Q: The most distinctive feature of this site is an arginine, held in a loop of an FHA domain-containing protein from an unclassified Variovorax. The binder is a nanobody. What does it place around that arginine at the outset?
Target sequence: MKRSLIQLDHGLSKLTILPSNNVVIGRDSVCDVVVYDERVSRQHVRIAMSRYTSGILDLSSRNGLYVNGFKVKAGQLRHLDVIRIGNTRFRFFETAPVGPDSALALMQST
Starting binder sequence: QVQLVESGGGLVQAGGSLRLSCAASGSTSEFNGIGWYRQAPGKQRELVAAIFVFGIIKYADSVKGRFTLSRDNAKNTVYLQMNSLKPEDTAVYYCNVEDDEEYWGQGTQVTVSS

In silico complex, binder last:
């Protein structure tokens, strides 16, 4: 199963399954995750994921990147961390890892 | 396409040292992860040490304090300095590179005799 985000502060939380190991989040429609928030830059952050770790990088955004309330330029993402960009918050979810020898039914496939 | 060139394995007495190297070349110079995994007979492949994006470095608990991962960014090469080797470290060591795809080296045997 792939990592996912749940956007907070919208009543009914929507699960967004991250489509690849490198995703850009931003206001621009070409981003992998599009956010409708005027305080979010066109390309705001990049989440980069591997088998054992996930990280997030601020792409020189206007309003910065906050992880668990702290402004950061880059850092590790852990299960249940809260990401804030502009006025938009996400909770980050890790899933069971899938290795080259164990593409299991735990995921909807790799 | 990413190509991996591994070196440095071999036979060593317990308490000795080895230095593994893995040079990555190909279509990208940025990786989500680059490092070393190992597999002993009858066991699952496990992470030993890797450098992940944004300066994140992870070591297996069993090697912390004994193994040191380092990187030469100009050569896109990672090194694993293995000190105070134990027979339990005997395994095939694999270089691994992760991006949207995953690449493995052919593996190098490390054998630690008691």
């Amino acid at each position: 199963m792939k990592r996912s985000l749940i956007q907070l502060d919208h009543g009914l939380s929507k699960l967004t399954i991250l489509p690849s190991n490198n995703v850009v989040i931003g206001r621009d429609s070409v981003c992998d995750v599009v956010v409708y928030d005027e305080r979010v830059s066109r390309q705001h952050v990049r989440i980069a994921m591997s088998r054992y770790t996930s990280g997030i990088l601020d792409l020189s955004s206007r309003n910065g990147l906050y992880v668990n309330g702290f402004k950061v330029k880059a850092g590790q993402l852990r299960h249940l961390d809260v990401i804030r960009i502009g006025n938009t918050r996400f909770r980050f979810f890790e899933t069971a890892p899938v290795g080259p020898d164990s593409a299991l039914a735990l995921m909807q496939s790799t | 396409q990413v190509q991996l060139v591994e070196s440095g394995g071999g036979l060593v007495q317990a308490g000795g040292s080895l230095r593994l190297s893995c040079a990555a070349s190909g279509s990208t110079s940025e990786f989500n992860g680059i490092g070393w995994y190992r597999q002993a007979p009858g066991k699952q492949r496990e992470l030993v040490a890797a450098i992940f994006v944004f300066g994140i470095i992870k070591y297996a608990d069993s090697v912390k304090g004994r193994f040191t991962l380092s990187r030469d960014n100009a050569k896109n090469t990672v090194y694993l300095q293995m000190n105070s080797l134990k027979p339990e470290d005997t395994a095939v060591y694999y270089c691994n590179v992760e991006d949207d795809e995953e690449y493995w080296g052919q593996g190098t045997q490390v054998t630690v005799s008691s």

A: The arginine is the target's Arg51, and acidic side chains gather around it. Binder Glu102, in CDR3, forms a salt bridge with it, while Glu98 packs on it and hydrogen-bonds to its backbone. Next door, binder Asn32 (CDR1), Asp99 and Asp100 (both CDR3) bond to target Asn21 and Asn22. In CDR2, Phe52 packs on Ser50, Tyr52 and Thr53, and Phe54 covers a patch including Ala48, Gly55 and Leu57. Numbering simply runs along each chain, not by an antibody scheme. The structures are computed, and so is every verdict on binding that follows; nothing here was measured.

Q: Evaluate how Val53→Tyr + Asp100→Gln + Glu102→Met affects this binder compared with the current lead, which is the starting design.

A: It is predicted to underperform the lead by a wide margin, so the lead stays. Val53 packs on target Ala48, Asp100 bonds to Asn21 and Asn22, and Glu102 pairs with Arg51. The modelled variant offers no placement reliable enough to read new contacts from. One likely factor is that methionine has no charge to offer Arg51, though the three substitutions can't be separated.

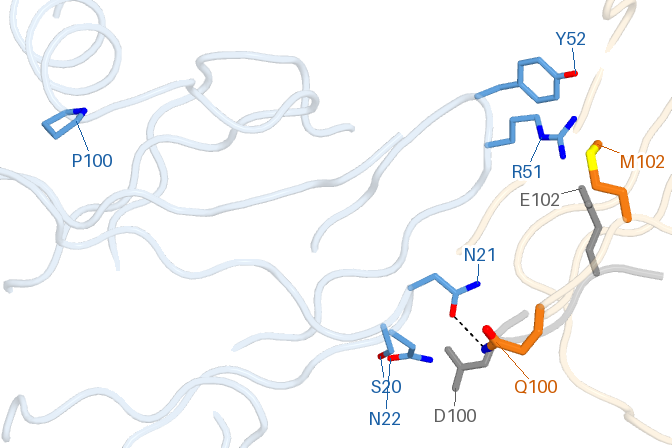
Close-up of Asp100→Gln and Glu102→Met, with the old side chains gray, the new ones orange and target residues including Asn21, Asn22 and Arg51 in blue. Each close-up shows one of several predicted models, with close polar atoms joined by dashes; only those that persist from model to model count as bonds in the text.

Q: Briefly: Phe52→Leu + Asp100→Asn + Glu102→Gly, and binding?

A: Predicted to impair it, plainly. The starting design remains the lead. Phe52 packs on target Ser50, Tyr52 and Thr53, and the other two positions serve the asparagines and Arg51. Again the model gives no dependable new contacts. Glycine has no side chain to pair with Arg51, which may contribute, but this step doesn't show which substitution matters most.

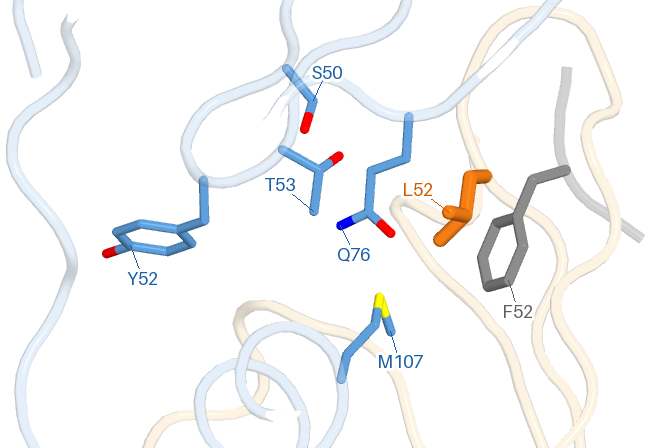
Close-up of Phe52→Leu beside target Ser50, Tyr52 and Thr53.

Q: Thr28→Ile + Asp100→Asn: keep or toss, binding-wise?

A: Either; predicted binding is about unchanged, and the lead isn't replaced. Position 28, in CDR1, has no steady target contact before or after. Asn100 keeps every hydrogen bond Asp100 makes, to the backbone of Asn21 and Asn22 and to Asn22 itself. Binder Lys58 also comes to pack on Tyr52. The likely lesson is that position 100 needs a polar side chain of this size more than a negative charge. That makes Asp100→Asn a less likely culprit in the previous step.

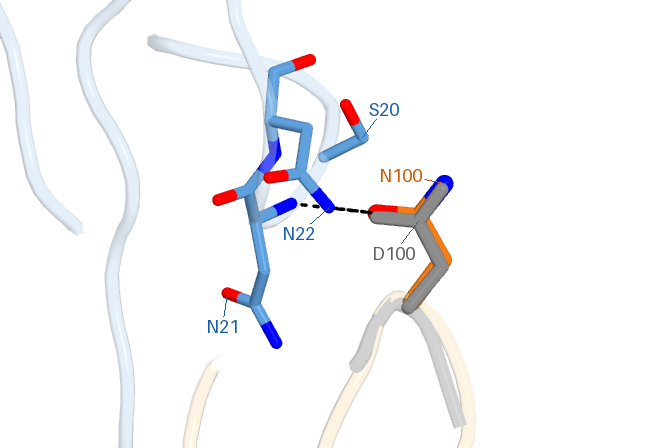
Close-up of Asp100→Asn beside target Ser20, Asn21 and Asn22.

Q: Is the Asn32→Val + Glu98→Gln variant predicted to strengthen or weaken binding to the target?

A: To weaken it, by a large amount, so the lead stands. Asn32 hydrogen-bonds to the backbone of Asn21 and Met49 and to Asn22, and it packs on Ala48 and Met49. Glu98 packs on Ser50 and Arg51 and bonds to the arginine's backbone. No trustworthy pose replaces these contacts. Valine's side chain can't hydrogen-bond, a probable cost at position 32, though the share owed to Gln98 is unknown.

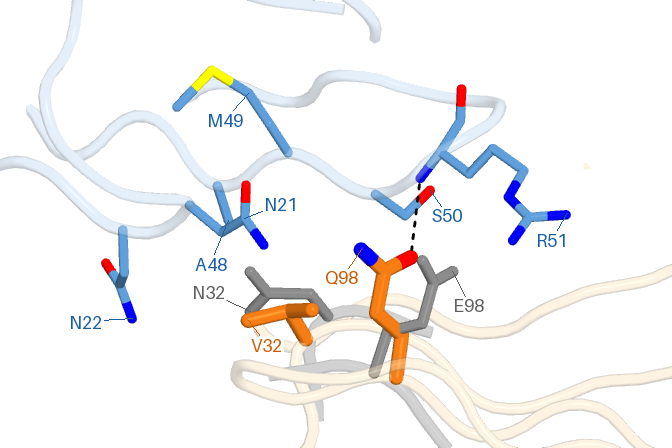
Close-up of Asn32→Val and Glu98→Gln, with target Asn21, Asn22, Met49 and Arg51 among the residues drawn.

Q: Evaluate how Asn32→Leu + Val53→Trp affects this binder compared with the current lead.

A: It probably falls far short, and the starting design is still the lead. Asn32 is the same CDR1 residue that bonds to Asn21, Asn22 and Met49; Val53, in CDR2, packs on Ala48. The variant's contacts can't be read with confidence. Leucine, like valine, can't make the lost hydrogen bonds, while tryptophan is much bulkier than valine. Either could hurt, and the pair doesn't say which does.

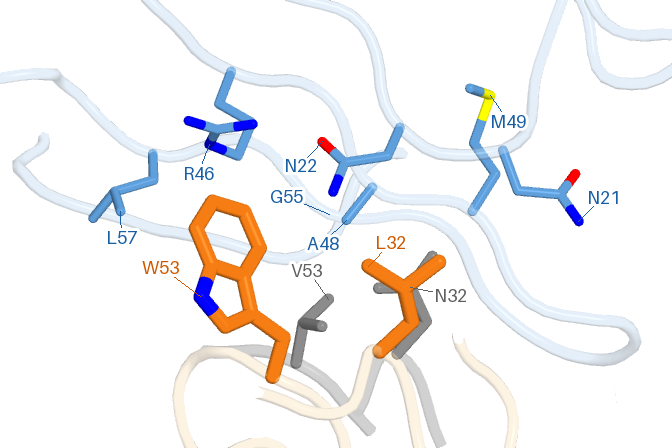
Close-up of Asn32→Leu and Val53→Trp beside target residues including Asn21, Asn22, Ala48 and Met49.

Q: Briefly: Asn32→Gln + Gly33→Glu, and binding?

A: Impaired, according to the prediction, so the lead doesn't change. Gln32 can still hydrogen-bond, but it is longer than asparagine, and the model finds no settled arrangement for it. Gly33 makes no steady contact of its own, and Glu33 puts a large, charged side chain there. The extra size at one or both positions may be the problem; the contacts don't settle it.

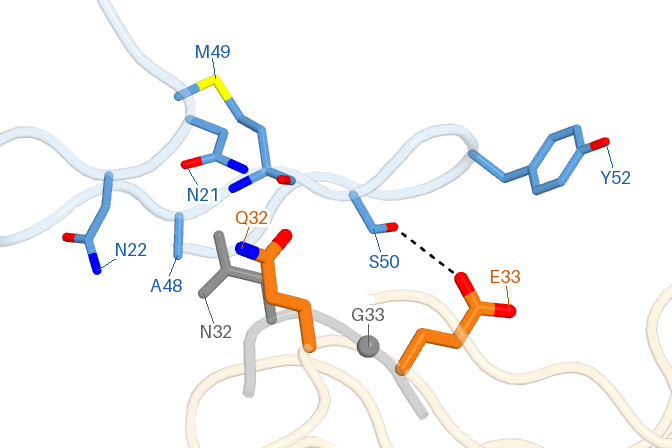
Close-up of Asn32→Gln and Gly33→Glu, with target Asn21, Asn22, Met49 and Ser50 among the residues drawn.

Q: Phe54→Glu + Ile56→Asn: keep or toss, binding-wise?

A: Toss; predicted binding worsens, and the lead holds. Both residues sit in CDR2. Phe54 packs on target Arg46, Ala48, Gly55, Ile56, Leu57 and Ala74, and Ile56 packs on Gln76. The replacements have no reliably modelled contacts. A charged glutamate is probably a poor stand-in for an aromatic ring over a patch with this much nonpolar surface, although Asn56 may share the blame.

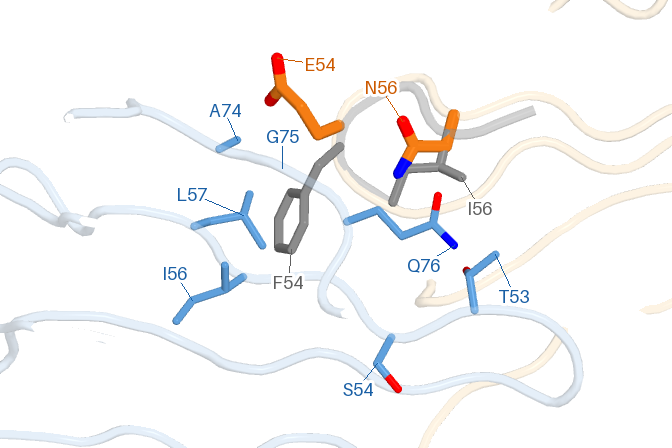
Close-up of Phe54→Glu and Ile56→Asn beside target residues including Ile56, Leu57, Ala74 and Gln76.

Q: Is the Asn32→Phe + Lys58→Arg + Glu98→Asp variant predicted to strengthen or weaken binding to the target?

A: To weaken it greatly; the starting design remains the lead. Phe32 is large and lacks asparagine's hydrogen-bonding group, which probably matters beside Asn21, Asn22 and Met49. Asp98 keeps the charge of Glu98 on a shorter side chain, and Lys58 has only a marginal contact with Tyr52 to lose. With no credible pose, the three effects stay tangled.

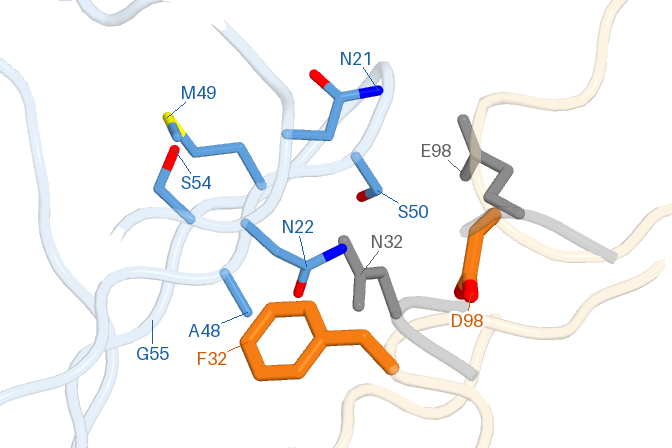
Close-up of Asn32→Phe and Glu98→Asp, with the variant laid onto the earlier design's pose near target Asn21, Asn22, Met49 and Ser50.

Q: Evaluate how Gly33→Ala + Phe54→Tyr affects this binder compared with the current lead.

A: It probably outperforms the lead, so both substitutions are carried forward. Tyr54 gains a hydrogen bond to target Thr53 and packs on Thr53, Ser54, Gly55, Gly75 and Gln76. In exchange it gives up Phe54's packing on Arg46, Ala48, Ile56, Leu57 and Ala74. Val53 and Ile56 also lose their contacts with Ala48 and Gln76. Ala33 merely grazes Ser50. Tyrosine's hydroxyl, which phenylalanine lacks, probably suits this more polar patch, but the step doesn't isolate it from Ala33.

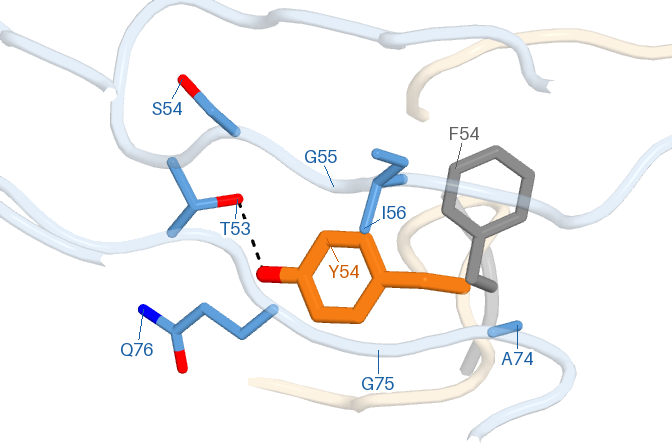
Close-up of Phe54→Tyr beside target residues including Thr53, Ser54, Gly55, Gly75 and Gln76.

Q: Briefly: Tyr54→Arg + Glu102→Pro, and binding?

A: Much worse, by prediction. The lead with Ala33 and Tyr54 stays. Tyr54 supplies the bond to Thr53 and the packing around it, while Glu102 pairs with Arg51. No sound pose emerges for either replacement. Proline is uncharged, so that salt bridge can't be kept, and arginine brings a positive charge in place of an aromatic ring. Their separate costs are unknown.

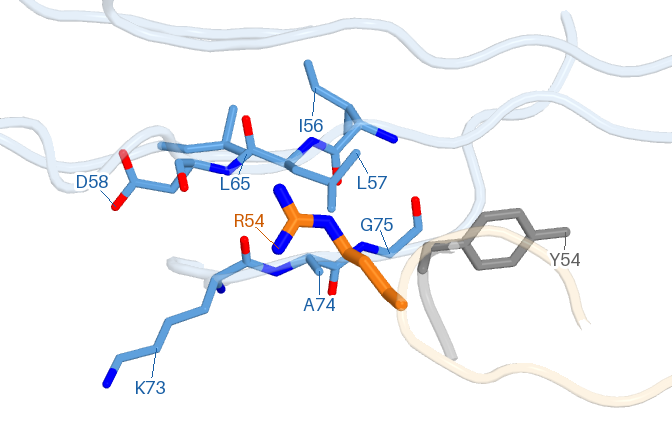
Close-up of Tyr54→Arg, with the variant laid onto the earlier design's pose near target Ile56, Leu57, Ala74 and Gly75.

Q: Glu30→Met + Asn32→Leu: keep or toss, binding-wise?

A: Toss; binding is predicted to worsen, and the lead is unchanged. This time the new contacts are readable. Leu32 packs on Asn21 and Ser50 but makes none of Asn32's hydrogen bonds, which in the lead reach Asn21, Asn22, Arg46 and Met49. Glu30 only brushes Arg46, and Met30 has no steady contact. The whole pose shifts: Tyr54 loses its bond to Thr53 and Tyr37 its bond to Arg51, while Val53 and Tyr54 gain packing on Ala48. Losing a polar side chain at position 32 is the likeliest reason, though Met30 can't be excluded.

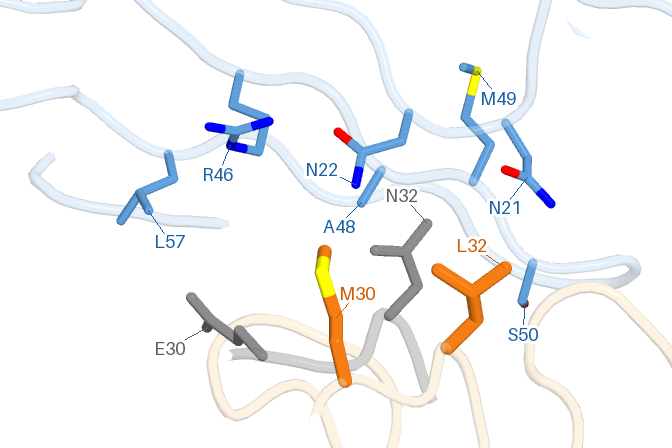
Close-up of Asn32→Leu and Glu30→Met beside target residues including Asn21, Asn22, Arg46 and Met49.

Q: Is the Tyr54→Phe + Asn96→Leu variant predicted to strengthen or weaken binding to the target?

A: To weaken it, so Tyr54 and Asn96 stay in the lead. Phe54 loses the bond to Thr53 and packs on Gly55, Ile56 and Leu57 instead. Asn96, in CDR3, has only a faint contact with Arg51, and Leu96 has none. Tyr37 also loses its bond to Arg51, despite new packing by Asn32, Val53 and Ile56. The missing hydroxyl at position 54 is a plausible cause, but Leu96 came along with it.

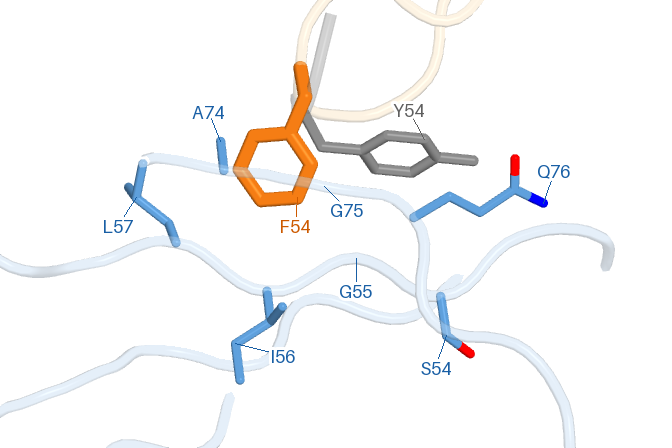
Close-up of Tyr54→Phe beside target residues including Gly55, Ile56, Leu57 and Gln76.

Q: Evaluate how Tyr54→His + Glu102→Ile affects this binder compared with the current lead.

A: It is expected to do far worse, and the lead stays put. Histidine is aromatic and polar but smaller than tyrosine, and isoleucine can't form Glu102's salt bridge with Arg51. That lost charge pairing is a reasonable suspect. The model doesn't place the variant convincingly, so His54 can't be judged alone.

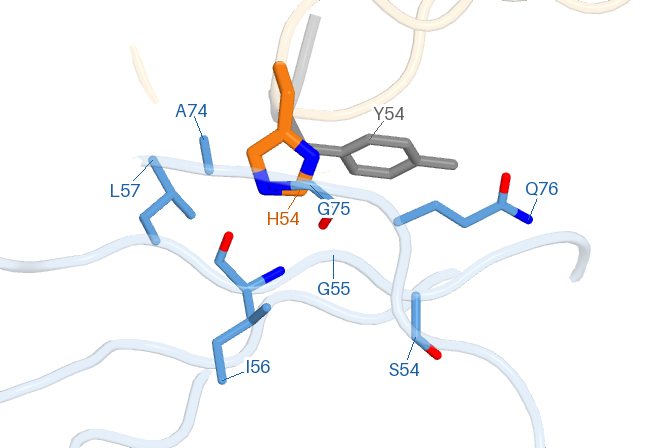
Close-up of Tyr54→His beside target residues including Ser54, Gly55, Gly75 and Gln76.

Q: Briefly: Ile56→Ser + Ile57→Thr + Asp100→Glu, and binding?

A: Improved, on the prediction, and all three substitutions join the lead. Glu100 keeps the hydrogen bonds to the backbone of Asn21 and Asn22 and to Asn22 itself, and adds packing on Asn21. Its longer side chain may explain that extra contact. Positions 56 and 57, in CDR2, have no steady target contact before or after, and Phe52 gives up its packing on Ser50. The contacts point towards Glu100, but no variant tests it alone.

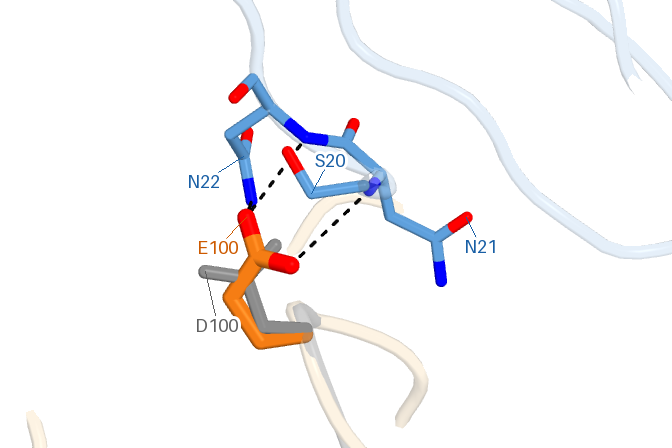
Close-up of Asp100→Glu beside target Ser20, Asn21 and Asn22.

Q: Val53→Met + Tyr54→Gln: keep or toss, binding-wise?

A: Toss; the predicted loss is large, and the lead keeps Val53 and Tyr54. Gln54 retains the hydrogen bond to Thr53 but packs only on Gly55 and Gly75, missing Thr53, Ser54 and Gln76. Met53 keeps Val53's contact with Leu57 and adds Ala48. Phe52 gains packing on Tyr52, while Glu100 loses its packing on Asn21. The bond to Thr53 is evidently not sufficient; the missing aromatic ring probably counts, with Met53 an unresolved partner.

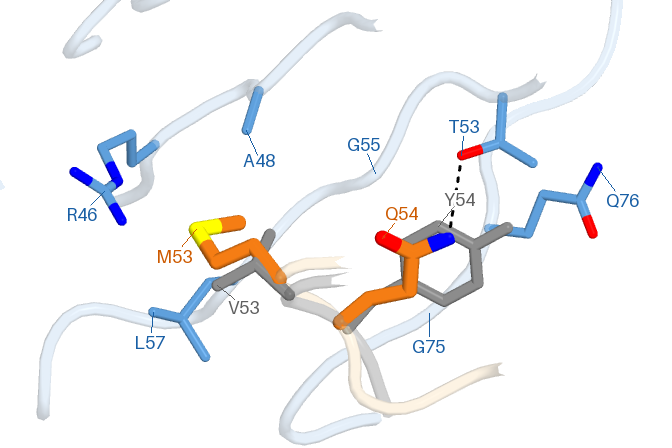
Close-up of Tyr54→Gln and Val53→Met beside target residues including Ala48, Thr53, Leu57 and Gly75.

Q: Is the Tyr54→Phe + Ser56→Ile + Glu102→Asp variant predicted to strengthen or weaken binding to the target?

A: To weaken it, and none of the three is carried forward. Phe54 again loses the bond to Thr53 and moves its packing to Gly55, Ile56, Leu57 and Ala74. Ile56 gains contacts with Thr53 and Gln76. Asp102 preserves the salt bridge with Arg51, and Glu98 gains one too. Asn32 loses its bond to Arg46. The absent tyrosine hydroxyl is again a fair suspect, since added packing and charge pairing don't rescue the design.

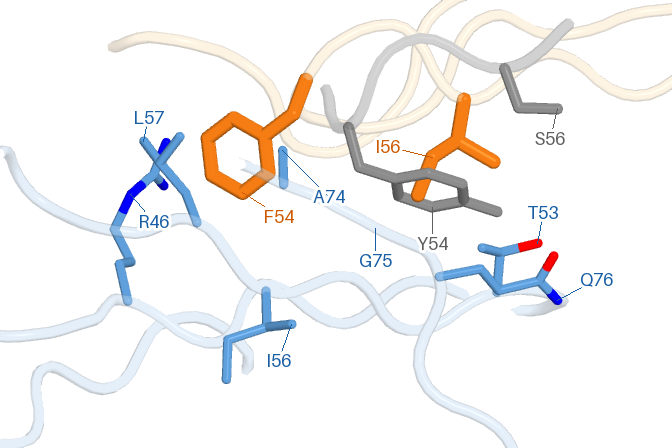
Close-up of Tyr54→Phe and Ser56→Ile beside target residues including Thr53, Ile56, Leu57 and Gln76.

Q: Evaluate how Ser56→Gly + Glu102→Asp affects this binder compared with the current lead.

A: It probably outperforms the lead, so Gly56 and Asp102 are kept. Asp102 holds the salt bridge with Arg51, and Glu98 now forms one as well. Two acidic partners for one arginine make a sensible charge match. Position 56 still lacks a steady contact, so its part is unclear. Since Asp102 also appears in the previous step, the weakness there more likely comes from Phe54, Ile56 or both.

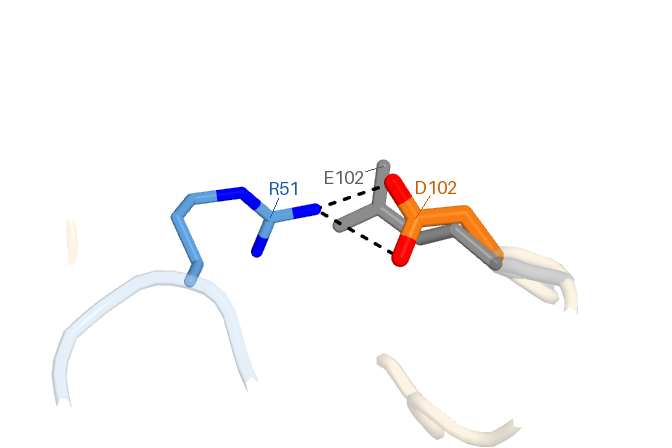
Close-up of Glu102→Asp beside target Arg51.

Q: Briefly: Phe52→Glu + Asp99→Leu + Glu100→Tyr, and binding?

A: Strongly impaired, by prediction, so the lead is retained. Glu52 gains hydrogen bonds to Ser50 and Thr53 in place of Phe52's packing on Thr53. Leu99 keeps the backbone bond to Asn21 but loses the side-chain bond to Asn22. Tyr100 packs on Asn22 yet makes none of Glu100's hydrogen bonds. Losing acidic side chains beside the two asparagines probably outweighs what Glu52 gains, though the three can't be ranked.

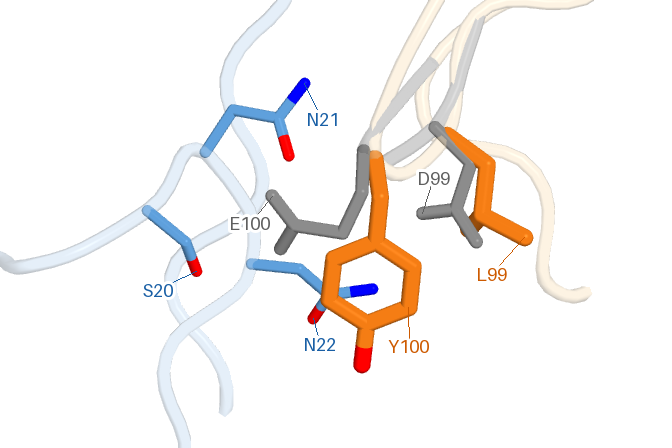
Close-up of Glu100→Tyr and Asp99→Leu, with the old binder laid onto the new pose near target Ser20, Asn21 and Asn22.

Q: Which design is the overall best, and how does it compare with the start?

A: It is the lead carrying Gly33→Ala, Phe54→Tyr, Ile56→Gly, Ile57→Thr, Asp100→Glu and Glu102→Asp. It is predicted to bind far better than the starting design, with a confidently modelled interface.
Final binder sequence: QVQLVESGGGLVQAGGSLRLSCAASGSTSEFNAIGWYRQAPGKQRELVAAIFVYGGTKYADSVKGRFTLSRDNAKNTVYLQMNSLKPEDTAVYYCNVEDEEDYWGQGTQVTVSS

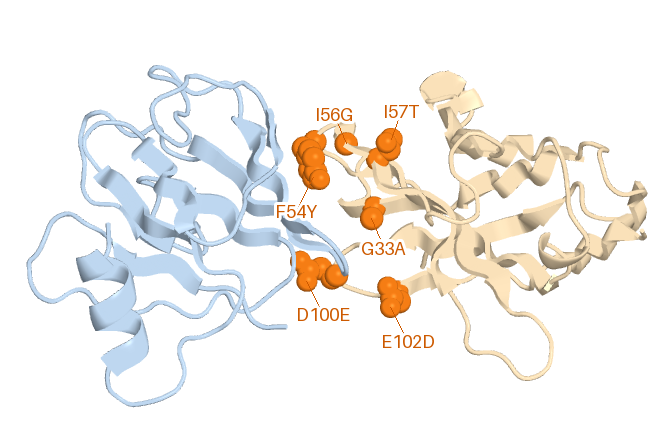
The whole final complex, with the target pale blue, the binder pale orange and the side chains that differ from the start shown as orange spheres.

Q: What does this target want from a binder?

A: Around Arg51, the predictions favor acidic side chains. Position 102 works with Glu or Asp, while Met, Gly, Pro and Ile appear only in weaker variants. Glu98 is worth keeping, though Gln98 and Asp98 were tried only alongside changes at Asn32.

Beside Asn21 and Asn22, they favor hydrogen-bonding side chains of suitable size. Asn32 looks hard to replace: Val, Leu, Phe and even Gln all come with losses. Position 100 accepts Asp or Asn about equally and carries Glu in the best design, while Gln and Tyr occur in much weaker sets. Asp99 is best left alone.

Near Thr53, they favor Tyr54, which combines an aromatic ring with a hydroxyl. Phe, Glu, Arg, His and Gln all fare worse there than the lead of the moment, always with other substitutions present. Phe52 and Val53 also look worth keeping, on similarly mixed evidence. Positions 56 and 57 seem freer: small or polar residues sit there in the best design without steady contacts.

What to avoid, then, is removing charge near Arg51, putting greasy or oversized side chains at position 32, or trading Tyr54 for packing alone. Most of these substitutions were tested in combination, so each lesson is a lead for single-substitution tests, not a settled rule.